The target is a nonstructural protein from an unclassified member of the Microviridae, possibly a single domain of it: MKHVVCAVRDSAMGAYMRPFFVPSTGMAVRSFSDEVNRKGEDNAIASHPEDYEIWHVADFDDVSGAFVSPDVGCVRLARAKDLVKEAL

The starting binder is a nanobody, numbered sequentially along its chain: QVQLVETGGGLVQPGGSLRLSCTASGFTVRLHVMTWYRQAPGKQRELVAVIDAREGSTNYTDSVRGRFTISRDNTKNMVYLQMNSLKPEDTAVYYCNVYLDDSWGQGTQVTVSS

Folding the sequences together gives this model.
């Protein structure tokens, strides 16, 4: 079975933050969208959405124990700035 | 209803060019990570090109980099694959899709042969 591995990328630093397992890439985008729009003083992603992205970085094969990258390399699923909900 | 229709395939000589089109309905292509996959006879479907949502940054597998170009027309809600310098190894059925989706159209056949 293959398990989806995603990471948030800080584009200002040019680095990926600690990767995490998630049930699907769709769930990763949903969770990231919720974090982008979460109110709070300690939320760097919400404060600087122009700098953060959610990426699919690998699948983990639980038979072989291997992490395998997508054939095209890591795939950007969304940018935080595109997920900000505007207040009216 | 979400639907993707691939067109533009055909028979072409090695070194030739083709442009594939993907017409999307039921969703807005600009808002999604869009892809082209291909499947040769007896092989698994493989991702060959990706264009990300909104900004439109692209990436490719090494086997097609520099020869294939993915693009989109947001006005027509279409995705394209420009294929240049075609090789016999590029012979496959080509599919477009949303990166997160397992629903597939019929695809379009590309055959590269003398």

All structures and outcomes described here are unverified predictions, computed rather than measured.

The first mutant is S57->D, in the binder's CDR2, where serine only grazes the target's R76. In this model, the change appears to leave the binder no better or worse at binding, so it is set aside. The aspartate forms salt bridges with target R76 and R79, while the binder's E55 gives up R76 and pairs with target K81. The new pairings may largely redistribute an attraction that already exists.

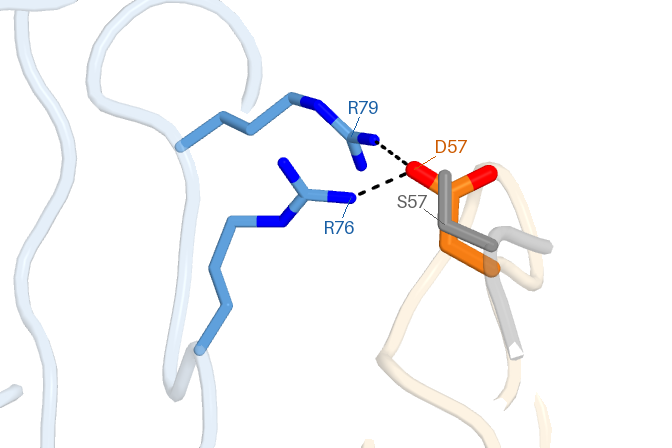
S57->D beside target R76 and R79, with the old side chain in gray, the new one in orange and target residues in blue. In every panel, a dashed line is a polar contact in that particular model; the description keeps to bonds found in a majority of the models.

L100->Q alters a CDR3 leucine that rests against the target's helical residue T25. In silico, this mutant's affinity improves greatly over the starting design, and it becomes the current lead. Glutamine touches the same threonine, so the contacts do not explain the gain. A polar amide may simply suit these surroundings better than a hydrocarbon does.

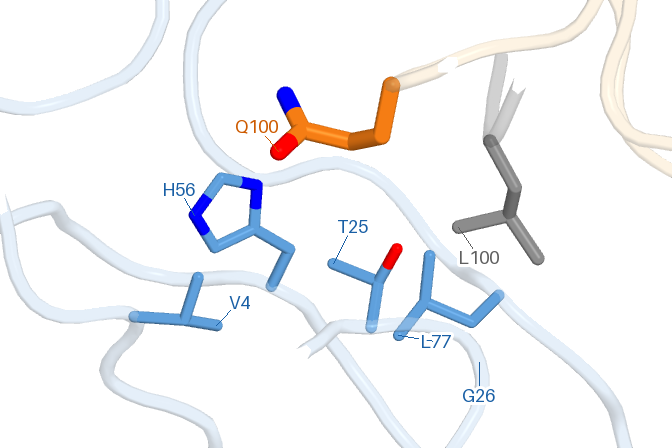
L100->Q with target V4, T25, G26, H56 and L77.

R54->N shortens and neutralizes a CDR2 arginine that lies against the target's D82. The change is expected to weaken the complex relative to the current lead, and arginine stays. Asparagine no longer reaches D82 and only brushes target R79, which suggests that length, positive charge or both matter here.

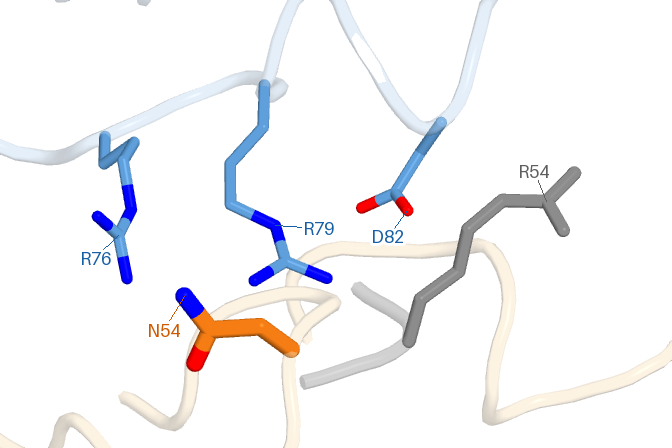
R54->N with target R76, R79 and D82.

R54->K exchanges that same arginine, the neighbor of target D82, for the other long, basic residue. The short version: likely no change in binding, and the current lead stands. Lysine keeps the contact with D82 and adds a hydrogen bond to its backbone. A flexible, positively charged side chain seems to be enough beside this acidic residue.

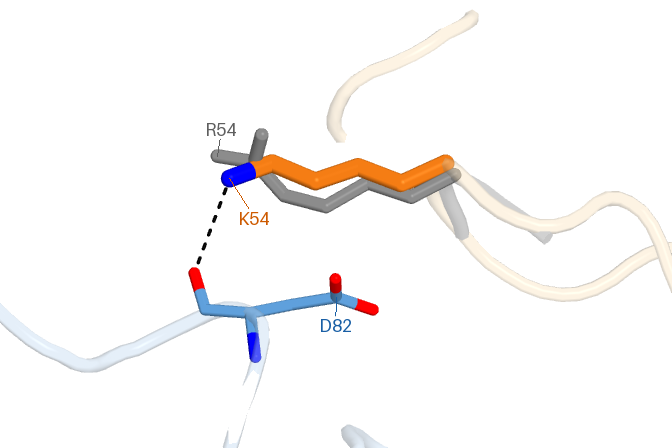
R54->K with target D82.

D52->E lengthens a CDR2 aspartate that forms a salt bridge with target R76. In this model, the mutant appears to bind better and takes over as the current lead. Glutamate retains the bridge and also lies against the arginine, probably thanks to its extra methylene group. The gain comes even though the binder's E55 now sits near the like charge of target D82.

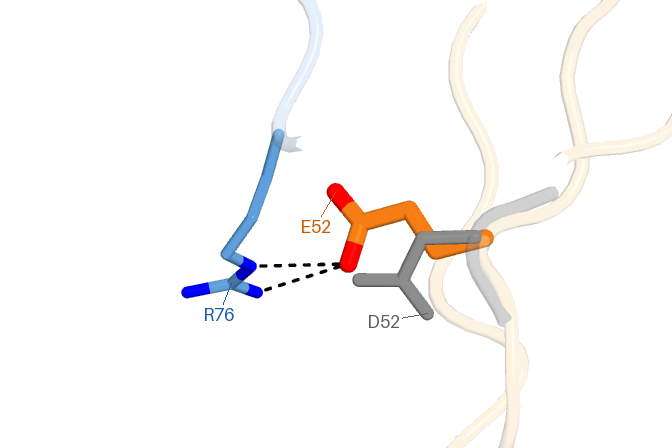
D52->E with target R76.

E52->L/E55->T removes two acidic groups from CDR2. In the current lead, E52 pairs with target R76, while E55 bridges to target R79 and K81 and lies near D82. Computed affinity falls far below that of the current lead, and both changes are discarded. The model cannot place this binder reliably, so its new contacts are unknown. Losing the charges that complement a basic patch is a plausible cause, though the two changes cannot be judged separately.

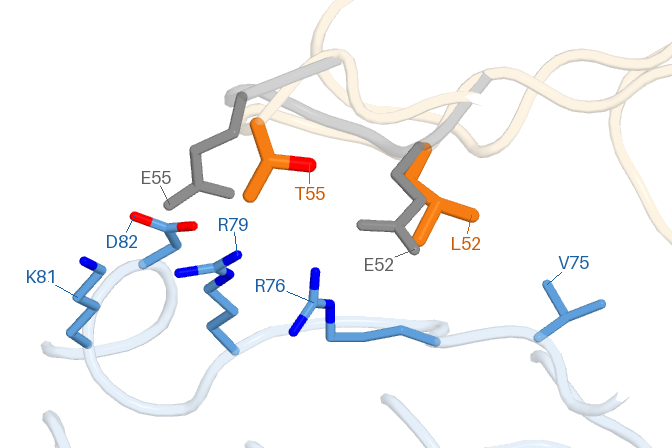
E52->L/E55->T laid onto the earlier design's pose, with target V75, R76, R79, K81 and D82.

R54->L puts a branched hydrocarbon in place of the binder arginine that meets target D82. This is expected to weaken the complex severely, and the change is not kept. No dependable binding arrangement emerges. Leucine is shorter than arginine and offers neither charge nor side-chain hydrogen bonds, which probably makes it a poor neighbor for a carboxylate.

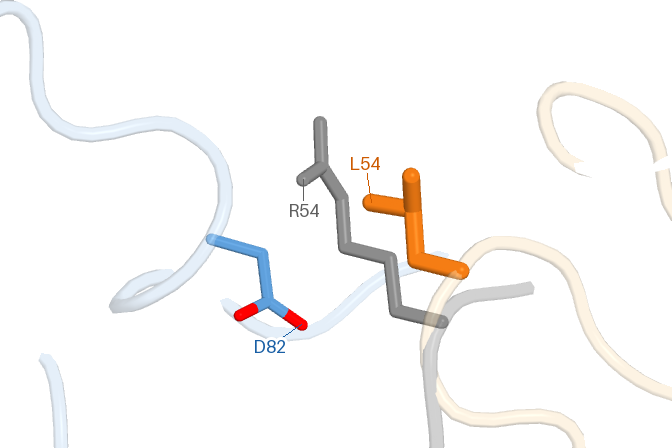
R54->L with target D82.

N59->I/Y99->K changes two loops at once. In CDR2, N59 touches target V72 and hydrogen-bonds to its backbone. In CDR3, Y99 hydrogen-bonds to target H56 and nestles against H56, V75 and L77. The short version: likely much worse binding, so neither change is carried forward. The complex is too uncertain for contacts to be read. Isoleucine cannot make asparagine's side-chain hydrogen bond, and lysine would bring a charge to a largely nonpolar patch. Either or both could be responsible.

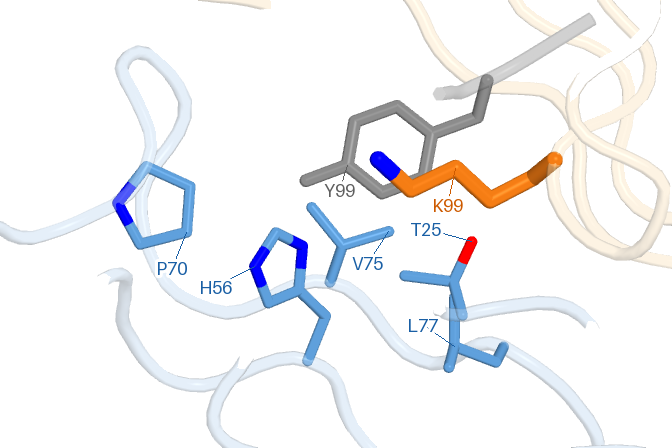
Y99->K with target T25, H56, P70, V75 and L77.

R54->M replaces the binder arginine next to target D82 with a long, unbranched, neutral side chain. In this model, the binder appears to become worse at binding, and the current lead is unchanged. Methionine still touches D82, and the binder's E55 is no longer close to that like charge. Since reach is preserved, the missing positive charge is the likelier explanation.

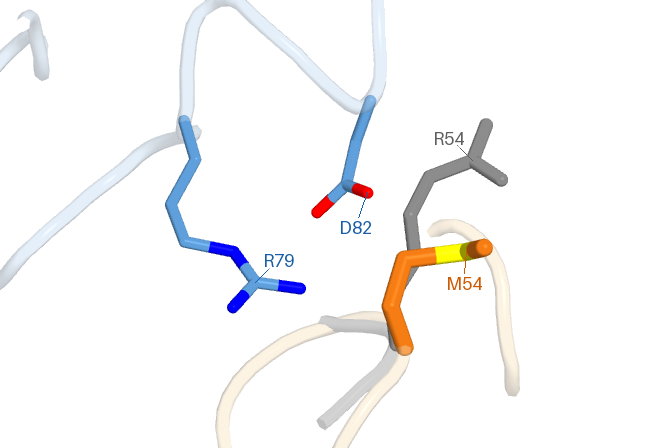
R54->M with target R79 and D82.

R54->A/Y99->S trims two large binder side chains, the arginine against target D82 and the tyrosine against target H56, V75 and L77. In silico, affinity declines sharply relative to the current lead, and the mutant is dropped. The model finds no convincing fit. Alanine gives up the charge, and serine keeps a hydroxyl without the ring's reach or surface, but the loss cannot be assigned to just one of them.

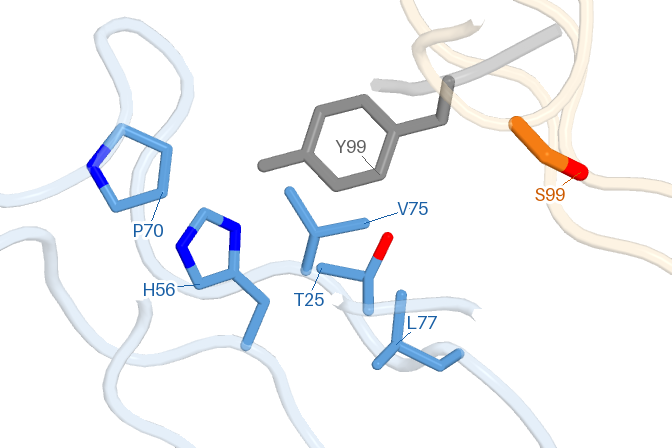
Y99->S laid onto the earlier design's pose, with target T25, H56, P70, V75 and L77.

Y99->E changes only the CDR3 tyrosine, which covers target V75 and L77 and hydrogen-bonds to target H56. The complex is expected to be far weaker, so tyrosine remains. The binder's position becomes uncertain. Glutamate could in principle accept a hydrogen bond from histidine, but it lacks a broad ring and would probably pay heavily for burying its charge against valine and leucine.

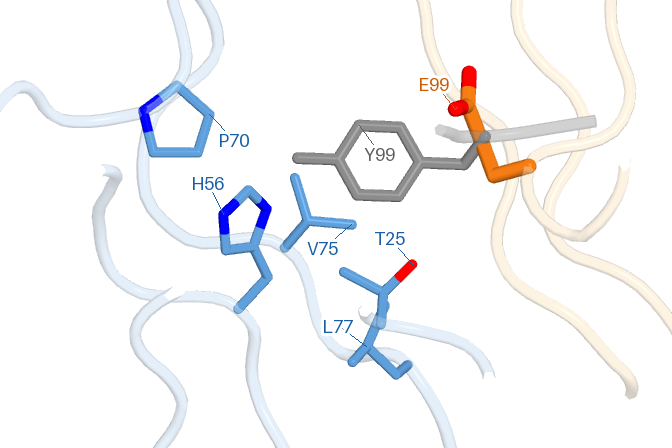
Y99->E laid onto the earlier design's pose, with target T25, H56, P70, V75 and L77.

Y99->D places a shorter acid at the same site, where the binder's tyrosine meets target H56, V75 and L77. The short version: likely a large loss of binding, and the current lead holds. Again there is no trustworthy structure to inspect. With both acids faring badly as single changes, the ring and its hydroxyl look like central parts of the interface.

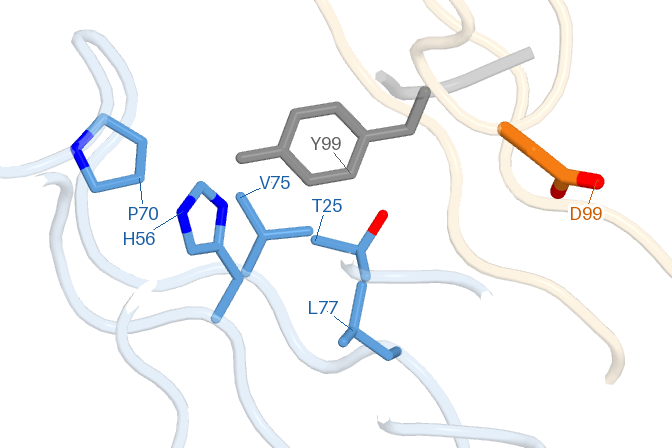
Y99->D laid onto the earlier design's pose, with target T25, H56, P70, V75 and L77.

V50->N makes a small CDR2 residue polar. In the current lead, this valine sits against V72 in a loop of the target. In this model, the change appears to leave the binder much worse at binding, and it is rejected. The mutant settles into no reliable orientation. A contact between two valines excludes water, and an amide placed there would probably lack hydrogen-bond partners.

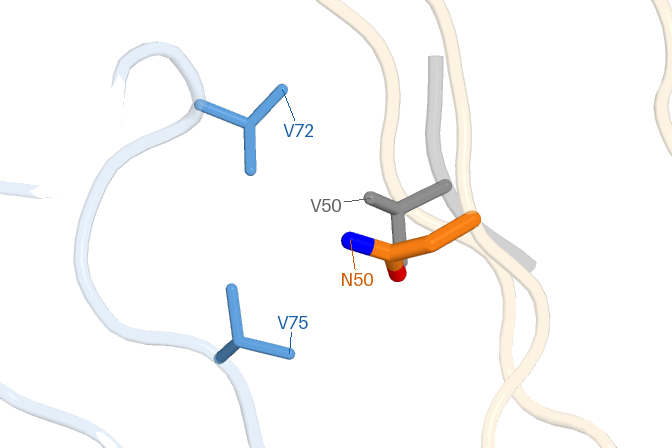
V50->N with target V72 and V75.

V33->I/S57->A enlarges a CDR1 valine that touches target L77 and removes the hydroxyl of the CDR2 serine that skims target R76. In silico, affinity improves, and the mutant becomes the current lead with both changes. I33 still meets L77, and A57 remains at the fringe of R76.

Elsewhere in the binder, L47 gains a backbone hydrogen bond to target D71, and T61 comes against target V72. N59 loses its close packing with V72 but keeps its hydrogen bond, and E55 is no longer near target D82. A snugger fit from isoleucine or a small resettling of the whole binder could explain the gain, but neither change is tested alone.

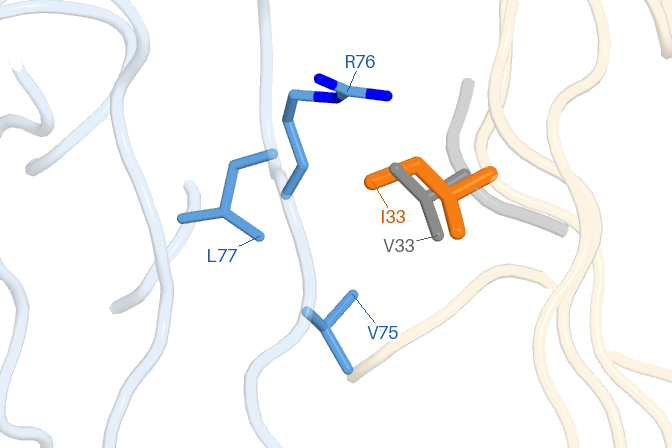
V33->I with target V75, R76 and L77.

R54->Y tries an aromatic ring in place of the binder arginine that contacts target D82. The change is expected to weaken the complex, and the current lead keeps its arginine. Tyrosine does lie against D82, but as with methionine, contact alone seems insufficient. Of the replacements tried here, only the positively charged lysine keeps pace with arginine.

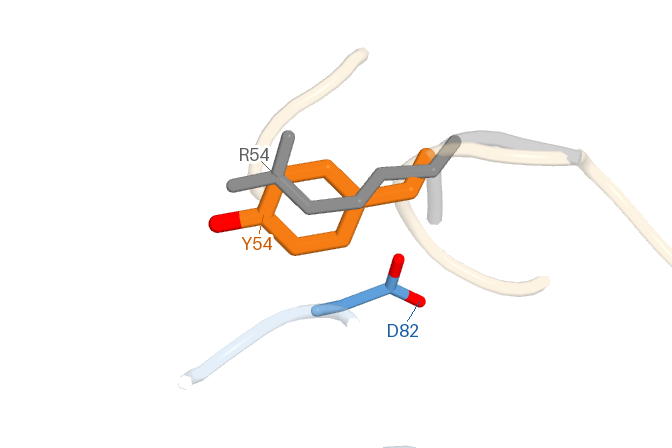
R54->Y with target D82.

I33->E introduces an acid into CDR1, where isoleucine leans on target L77. The short version: likely far worse binding, so isoleucine stays. The model offers no credible placement for this mutant. Although the basic R76 is next to L77 in the target's sequence, neighboring side chains on a strand usually point in opposite directions, so the glutamate probably faces the leucine with no partner for its charge.

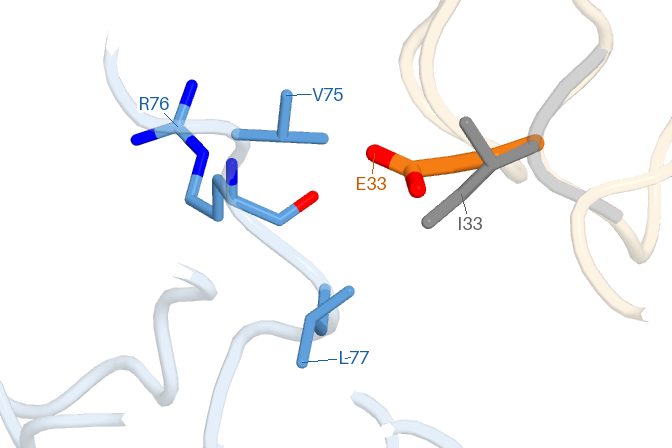
I33->E laid onto the earlier design's pose, with target V75, R76 and L77.

Q100->K adds a positive charge to the CDR3 position where glutamine touches target T25. In this model, the binder appears to bind less well, and the change is not adopted. Lysine keeps the T25 contact, reaches target H56 and forms a salt bridge with target D59, so the contacts alone would suggest a gain. The cost of drawing a charged group out of water may outweigh them.

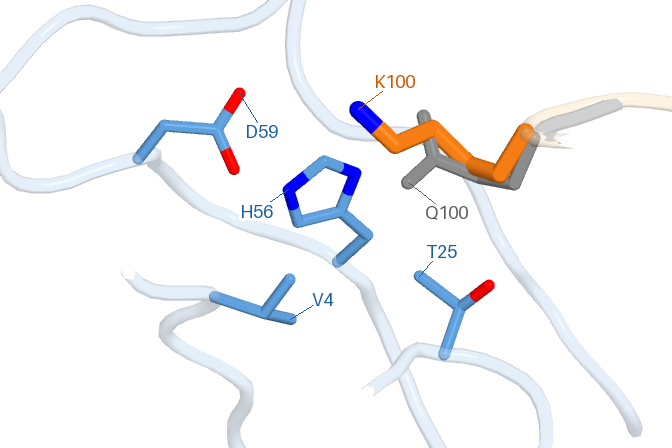
Q100->K with target V4, T25, H56 and D59.

The best design overall carries V33->I/D52->E/S57->A/L100->Q. It is predicted to bind far better than the starting nanobody, with moderate confidence in the modelled interface. Its sequence is: QVQLVETGGGLVQPGGSLRLSCTASGFTVRLHIMTWYRQAPGKQRELVAVIEAREGATNYTDSVRGRFTISRDNTKNMVYLQMNSLKPEDTAVYYCNVYQDDSWGQGTQVTVSS

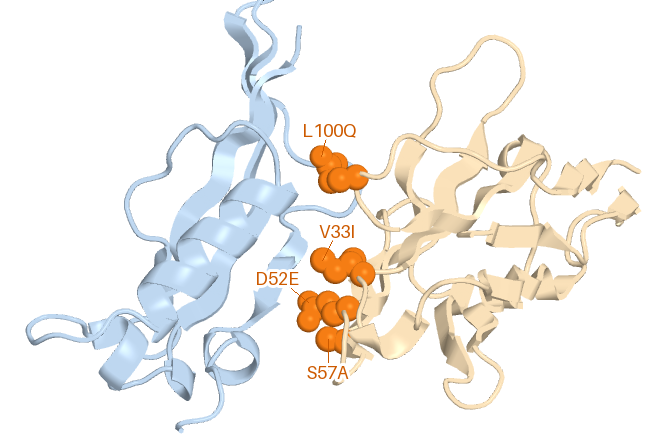
The whole final complex, with the target in pale blue, the binder in pale orange and the side chains that differ from the start as orange spheres.

The predictions favor a binder that covers the target's nonpolar V72, V75 and L77 and matches the charges nearby. On the binder, that means tyrosine at 99 to lie over V75 and L77 and hydrogen-bond to target H56, a branched hydrophobic residue at 33 against L77, and valine at 50 against V72. Binder residues L47, N59 and T61 also hold the target's D71 and V72 loop, though none is tested alone.

For the charged part of the target, the predictions favor glutamate at binder position 52 for R76, an acid retained at 55 for R79 and K81, and arginine or lysine at 54 beside D82. Near target T25, the neutral, polar glutamine at binder position 100 is preferred to both leucine and lysine.

The changes to avoid are acids at binder positions 33 and 99, a polar residue such as asparagine at 50, a neutral residue at 54, and removal of the acids at 52 and 55 together. Extra salt bridges from positions 57 and 100 bring no predicted gain, so a new contact is not by itself a reason to keep a change.